# Substitutions in a nanobody against a nucleoid-associated protein

The surface covered by the nanobody comprised helices bearing hydrophobic and basic side chains, a short loop between two strands, and a greasy C-terminal tail. It belonged to a nucleoid-associated protein from a Candidatus Saccharibacteria bacterium.

Target sequence: MSMMDKARLAQKALKLQKELKRMQIEAEAGDGDVVVTAGLVISQTSMNVEIKKIDIKPEAAEDLDRLSDLISAAVNQANKELMTEATSKMQEIAGSMNLPGM

Starting nanobody (VHH): EVQLVESGGGQVETGGSLRLSCQASGSSFILFVMAWFRQRPGKEREFVATIGFFGSSTTYGSSVKGRFTISRDNAKSTVYLQMNSLKPEDTAVYYCYAKVERAESWGQGTQVTVSS

Predicted structure:
């Protein structure tokens, strides 16, 4: 009985982890001059954003100070959107769970 | 595959403090909703405290609010219950609890005894 409970918990956690690992967000800056694709890296003890790809239009490279600002903006936006979506999915699961005796 | 092991129980005088720990083993600790429950002598198991993902929120049973604090250390896969201003009615077996959706697991429990 307790072995079945431990296995079910591990199985559900693994399923949620796989769902979170599939999440990707694209964020842009400069009217599409920079597009950043971000996903999650999940371990037993942490969840972090990983930048998977940065797409830069050739004309954006003509002004490196502007490009630097656009990359920063797109990365920060991707991080924000991805963490918001990940948190929402985790809260959806927590909101559907009933604790014993509450 | 997921195991919960409590420690830190023992005997303490009224007004004293104890800190319980629960070590979780297995994968994905950060995805668990963690909680503490207790079973007082002759009573049903009752809710004590819960903590959400990454410590996002905490909720306490009315009889312990203001005296007990739940926390988690994700790097150590550990959840804690700091118990202050203990009373004889806090005497119980304290259980660690983890949940994802409808799947749940309980620890073996640790005895806390508060003497007069």
């Amino acid at each position: 009985m307790s072995m079945m409970d431990k296995a079910r918990l591990a199985q559900k956690a693994l399923k949620l982890q796989k769902e979170l690992k599939r999440m990707q967000i694209e964020a842009e800056a400069g009217d599409g001059d920079v597009v950043v694709t971000a996903g999650l890296v999940i371990s037993q003890t942490s969840m972090n954003v990983e930048i998977k790809k940065i797409d830069i239009k050739p004309e954006a490279a003509e002004d490196l100070d502007r490009l630097s600002d656009l990359i920063s903006a797109a990365v920060n936006q991707a991080n924000k959107e991805l963490m918001t979506e990940a948190t929402s999915k985790m809260q959806e699961i927590a909101g559907s769970m009933n604790l014993p005796g509450m | 595959e997921v195991q919960l092991v409590e420690s830190g129980g023992g005997q303490v005088e009224t007004g004293g403090s104890l800190r319980l720990s629960c070590q979780a083993s297995g994968s994905s600790f950060i995805l668990f909703v963690m909680a503490w429950f207790r079973q007082r002598p002759g009573k049903e198991r009752e809710f004590v405290a819960t903590i959400g993902f990454f410590g996002s929120s905490t909720t306490y049973g009315s009889s312990v609010k203001g005296r007990f604090t739940i926390s988690r250390d994700n790097a150590k896969s550990t959840v804690y219950l700091q118990m202050n201003s203990l009373k004889p009615e806090d005497t119980a077996v304290y259980y660690c609890y983890a949940k994802v959706e409808r799947a749940e697991s309980w620890g073996q429990g640790t005895q806390v005894t508060v003497s007069s």

All structures and shifts in binding came from computation, with nothing measured experimentally. Residues are numbered sequentially along each chain, not by an antibody scheme. Each trial altered the incumbent, the best binder so far, and was compared with it.

## Trial 1: V100->K

Binder V100, in CDR3, rested against target L9, K12 and A13. The predicted consequence of V100->K was greatly weakened binding. The variant could not be placed reliably. Lysine probably fitted badly because it brought a long, charged side chain into a hydrophobic patch beside the target's own lysine.

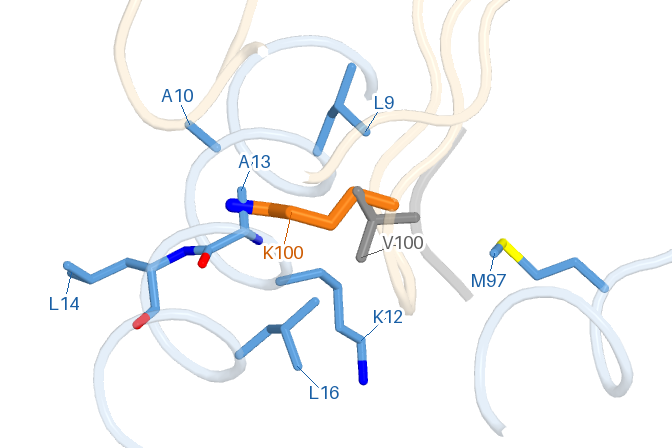
V100->K laid onto the incumbent's pose near target L9, K12 and A13, with the old side chain gray, the new one orange and target residues blue. In every panel, a dashed line is a polar contact in that particular model; the text follows the consensus of the predictions, so the two can differ.

## Trial 2: V100->A

The same valine, contacting target L9, K12 and A13, was shortened to alanine. Once V100->A was introduced, the modelled interaction weakened. Again no dependable pose emerged. Alanine adds no charge, so the valine's hydrophobic bulk itself seemed to matter.

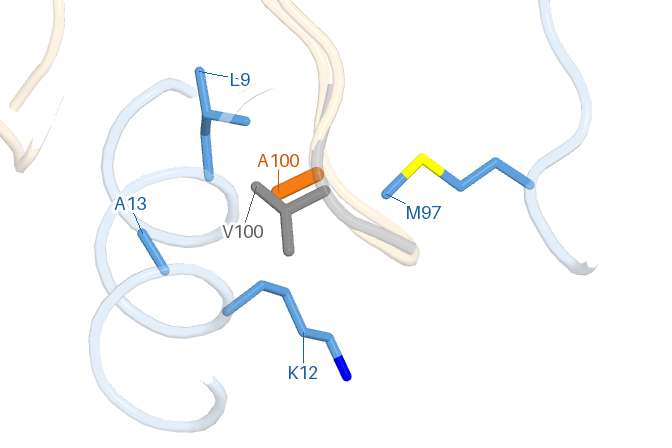
V100->A beside target L9, K12, A13 and M97.

## Trial 3: L31->E and A103->S

Binder L31, in CDR1, touched target L16, Q17 and M90, while A103, in CDR3, touched target R8, L9 and K12. Introduced together, the substitutions were a large setback for predicted binding. The new contacts were uncertain. Burying a carboxylate between leucine and methionine was a plausible cost, but it could not be separated from the effect of the serine.

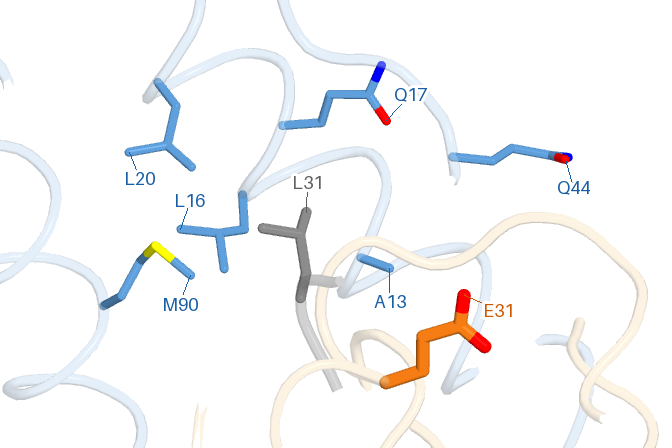
L31->E laid onto the incumbent's pose among target L16, Q17, L20 and M90.

## Trial 4: I30->N and A98->W

In CDR1, binder I30 lay along target T45, S46 and M47; in CDR3, A98 only grazed target L9. The upshot for this variant was that it was expected to bind far worse. No convincing arrangement of the complex was found. Asparagine may have given up hydrophobic packing, tryptophan may have crowded the base of CDR3, or both.

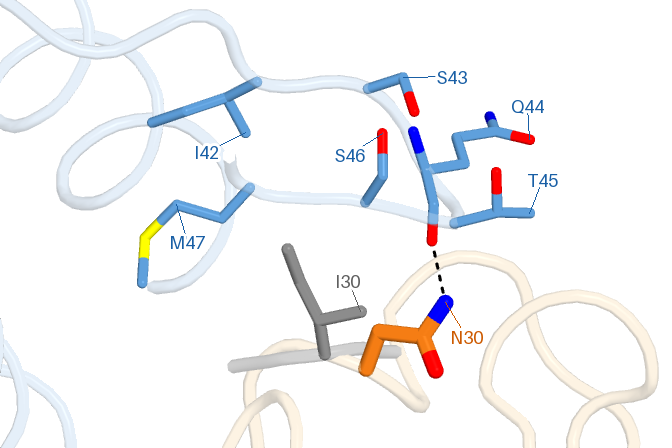
I30->N beside the target stretch from I42 to M47.

## Trial 5: S28->L and A98->D

Binder S28, in CDR1, hydrogen-bonded to target Q17, and binder A98 sat at the edge of contact with target L9. In summary, the pair was a predicted setback. Its pose was too uncertain to interpret. A charge near the target's leucine could have been unfavorable, although neither substitution was tested alone.

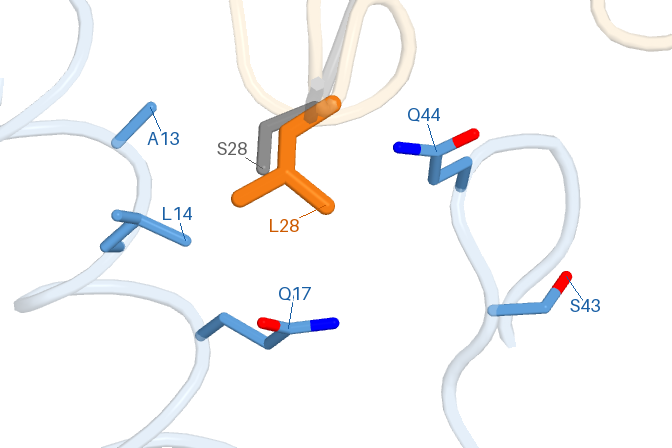
S28->L near target A13, L14, Q17 and Q44.

## Trial 6: S27->H and F53->V

Binder S27, in CDR1, brushed target Q44, while F53, in CDR2, covered target M90, Q91 and A94. In terms of computed binding, the variant was essentially unchanged, and the starting design remained the incumbent.

H27 reached target L14, V53 kept only target M90, and binder K99 gained a hydrogen bond to the backbone of target A94. These gains may have offset the loss of the aromatic ring.

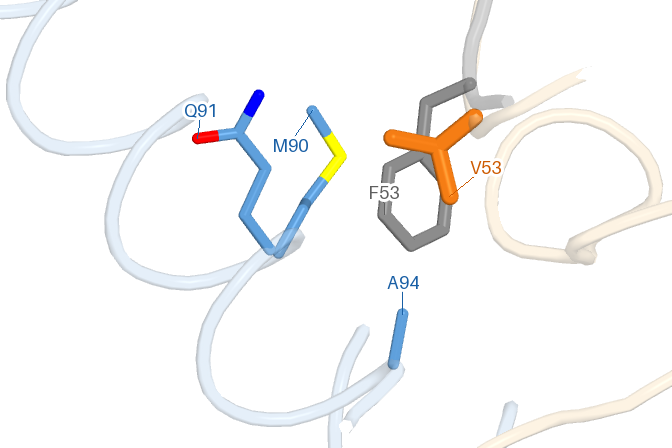
F53->V facing target M90, Q91 and A94.

## Trial 7: K99->G

Binder K99, in CDR3, made only glancing contact with target L9, M97, N98 and L99. The consequence of K99->G was stronger predicted binding, and the variant became the incumbent.

G99 still skimmed target L9 and M97, but contacts shifted elsewhere. Binder F37 gained target L99, binder F47 moved from target M102 to P100, and binder E101 settled against target K12. Binder L31 lost target M90, and binder Y97 lost target P100. Removing a long, charged side chain may have let the hydrophobic tail sit more comfortably on the framework.

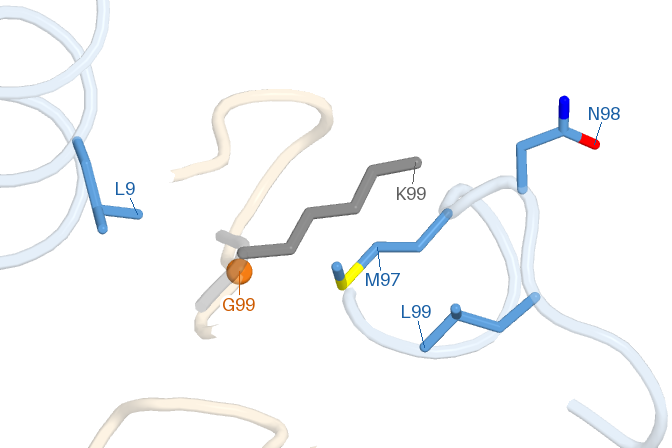
K99->G near target L9, M97, N98 and L99.

## Trial 8: F29->S

Binder F29, in CDR1, shared a backbone-to-backbone hydrogen bond with target Q44. Once F29->S was introduced, the computed interaction weakened sharply. No trustworthy pose remained. Serine can make the same backbone bond, so that contact did not explain the loss. The phenyl ring may instead have supported the shape of CDR1.

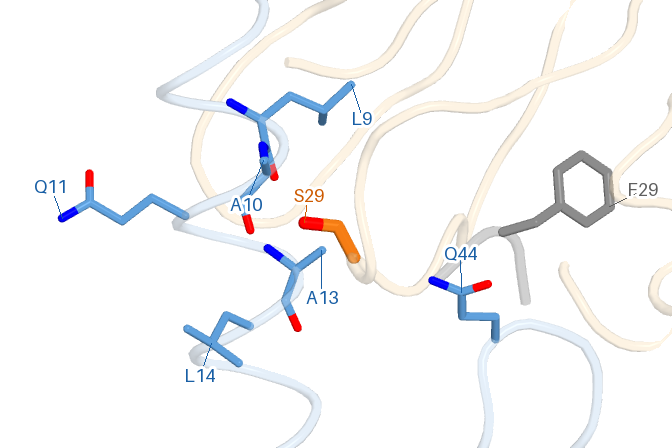
F29->S laid onto the incumbent's pose near target A10, A13, L14 and Q44.

## Trial 9: F54->W

Binder F54, in CDR2, pressed against target M47 and M90. Introduced into the incumbent, F54->W was about neutral for predicted binding and was not kept.

W54 retained target M47 and exchanged M90 for T87. Binder L31 regained target M90, while binder V100 lost target A13. Binder E101 traded packing against target K12 for a salt bridge with it and moved clear of target E19. The site apparently had room for a larger aromatic ring without rewarding it.

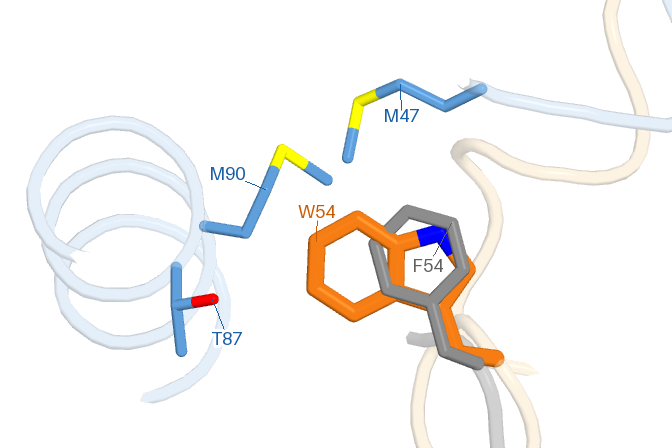
F54->W beside target M47, T87 and M90.

## Trial 10: E101->D

Binder E101, in CDR3, lay against target K12 and I93, with its negative charge close to target E19. The E101->D variant, as it turned out, was predicted to bind better. It became the incumbent, carrying K99->G with it.

D101 both touched target K12 and formed a salt bridge with it. Elsewhere, binder T59 gained target P100 and binder V33 lost target M97. The shorter acid probably suited this spot because it reached the lysine while staying clear of the repelling glutamate.

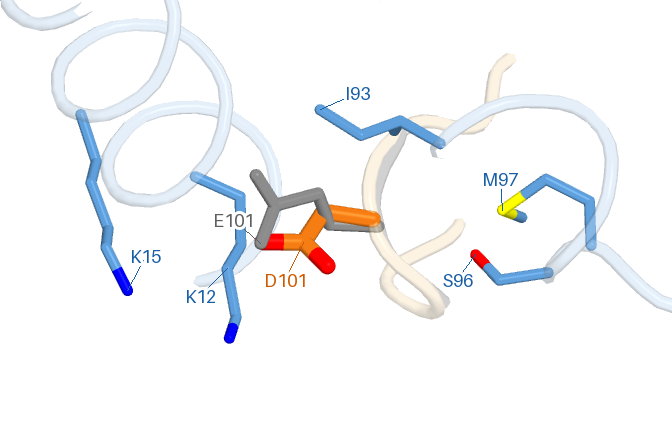
E101->D near target K12, K15 and I93.

## Trial 11: R102->Y

Binder R102, in CDR3, made a backbone hydrogen bond to target R8 and leaned on target S96. Overall, R102->Y was a setback for modelled binding, so arginine stayed. Y102 kept the S96 contact but lacked the hydrogen bond. The rigid ring may have nudged CDR3 out of the geometry that bond required.

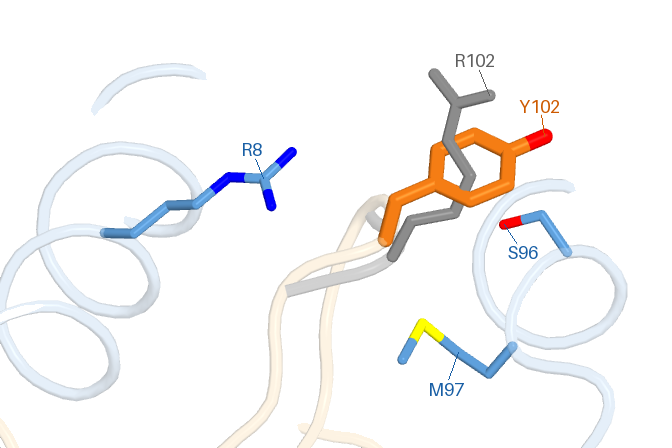
R102->Y beside target R8, S96 and M97.

## Trial 12: S28->V and T58->I

Binder S28 still hydrogen-bonded to target Q17, whereas T58, in CDR2, had no consistent target contact. As for predicted binding, the variant was improved, and both substitutions joined the incumbent.

V28 replaced the hydrogen bond with packing against Q17, and I58 still made no lasting contact. Binder S57 gained target M102, while binder T59 lost target G101. Valine may have fitted the glutamine's aliphatic stem, or isoleucine may have adjusted CDR2 beside the tail; the credit could not be assigned. The result did suggest that losing the serine's hydrogen bond was not enough to explain trial 5.

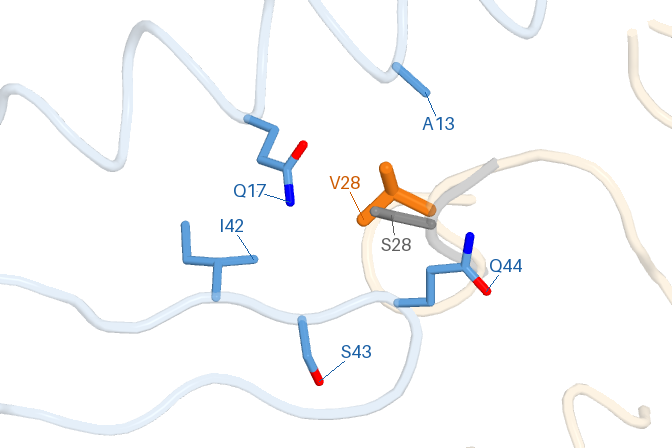
S28->V near target A13, Q17 and Q44.

## Trial 13: F32->W

Binder F32, in CDR1, sat against target L9 and A13. The computed consequence of F32->W was weakened binding, and it was dropped.

W32 kept only L9. Binder W106 gained target M1, but binder E1 lost target M3, binder S27 lost target A10, and the backbone hydrogen bond between binder V2 and target K6 disappeared. The larger ring probably displaced the target's N-terminal helix.

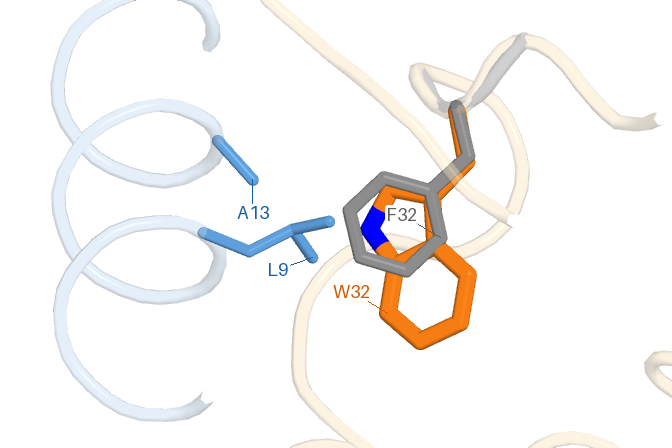
F32->W facing target L9 and A13.

## Trial 14: G26->I

Binder G26, in CDR1, was just within reach of target A10. With G26->I in place, the predicted interaction weakened, so glycine was retained.

I26 merely brushed target Q44. Binder E1 lost target M3 and K6, and binder V2 lost its backbone bond to K6. A branched residue may have restricted a turn that glycine allowed, disturbing the binder's nearby N-terminus.

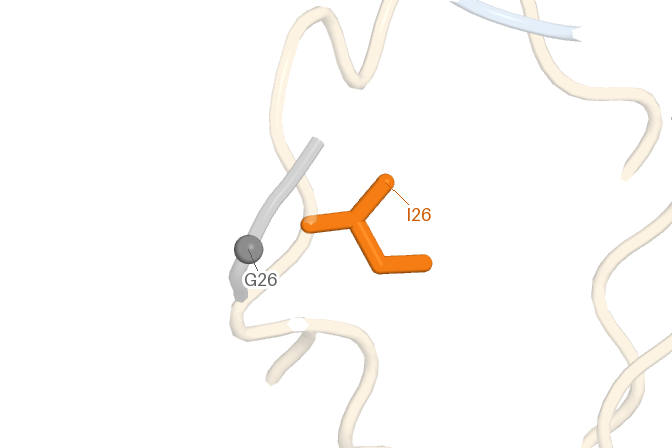
G26->I, with no target residue close enough to be drawn.

## Trial 15: I30->P

In the incumbent, I30 lay along target Q44, T45 and S46 and shared a backbone-to-backbone hydrogen bond with Q44. Introduced here, I30->P was a severe setback for expected binding.

P30 touched only Q44, and the backbone bonds from binder positions 29 and 30 both vanished. Binder S27 also lost target A10, and binder D101 lost target I93. Proline lacks an amide hydrogen and constrains the backbone, which likely broke the pairing with the target loop.

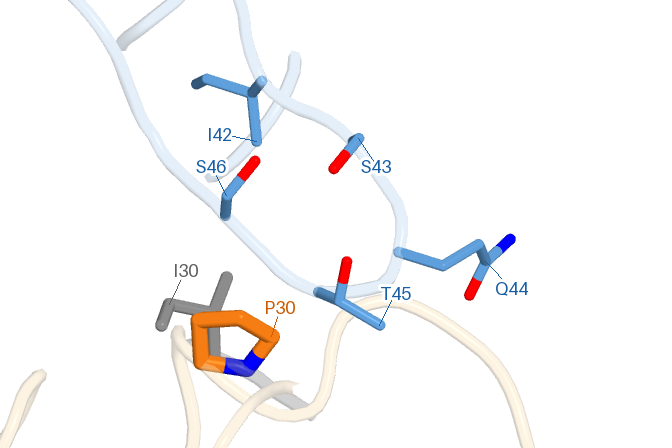
I30->P beside the target stretch from I42 to S46.

## Trial 16: D101->L and R102->F

Binder D101 contacted target K12 and I93 and held the salt bridge to K12, while binder R102 touched target S96. Taken together, these CDR3 substitutions gave a variant predicted to bind worse, and the incumbent stood.

L101 contacted target K12, L16 and I93, and F102 kept target S96. Binder V33 gained target L99, and binder T59 gained target G101. The extra packing may not have repaid the lost salt bridge, although an aromatic residue at position 102 had already been unfavorable by itself.

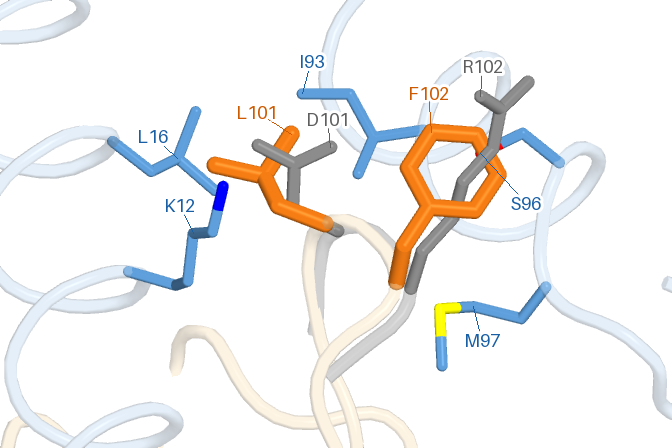
D101->L and R102->F near target K12, L16, I93 and S96.

## The design with S28->V, T58->I, K99->G and E101->D

The best design overall came from trial 12. It was predicted to bind far better than the starting nanobody, with moderate confidence in its modelled interface.

Final sequence: EVQLVESGGGQVETGGSLRLSCQASGSVFILFVMAWFRQRPGKEREFVATIGFFGSSITYGSSVKGRFTISRDNAKSTVYLQMNSLKPEDTAVYYCYAGVDRAESWGQGTQVTVSS

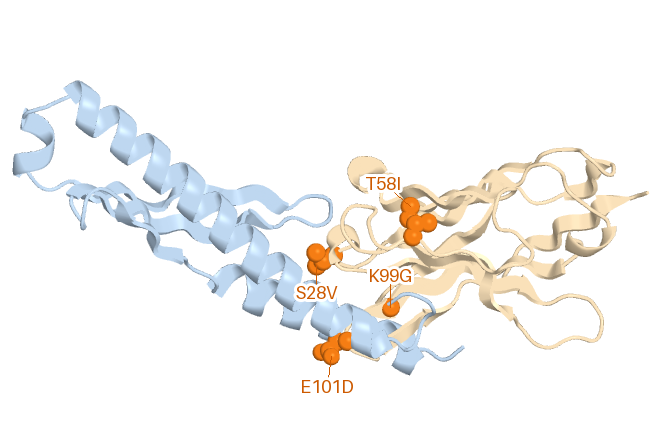
The whole final complex, with the target pale blue, the binder pale orange and the side chains that differ from the start as orange spheres.

## What this target wanted from a binder

Against the target's helices, the predictions favored hydrophobic side chains of the right size. Binder V100 outperformed alanine and lysine at target L9 and A13, and binder F32 outperformed tryptophan. Binder L31 covered target L16, L20 and M90, and a pair of substitutions that made it acidic fared badly. Binder position 54, at target M47, accepted either phenylalanine or tryptophan.

At the target loop, the predictions favored a CDR1 able to pair its backbone with target Q44, keeping binder F29 and I30 and avoiding serine at 29 or proline at 30. Glycine was preferred to isoleucine at binder position 26. V28 and I58 were supported only as a pair.

In CDR3, they favored glycine over lysine at 99, with framework F37 and F47 meeting the target's tail, and a short acid at 101 to pair with target K12. Arginine was preferred at 102, where both variants carrying an aromatic ring were predicted to bind worse.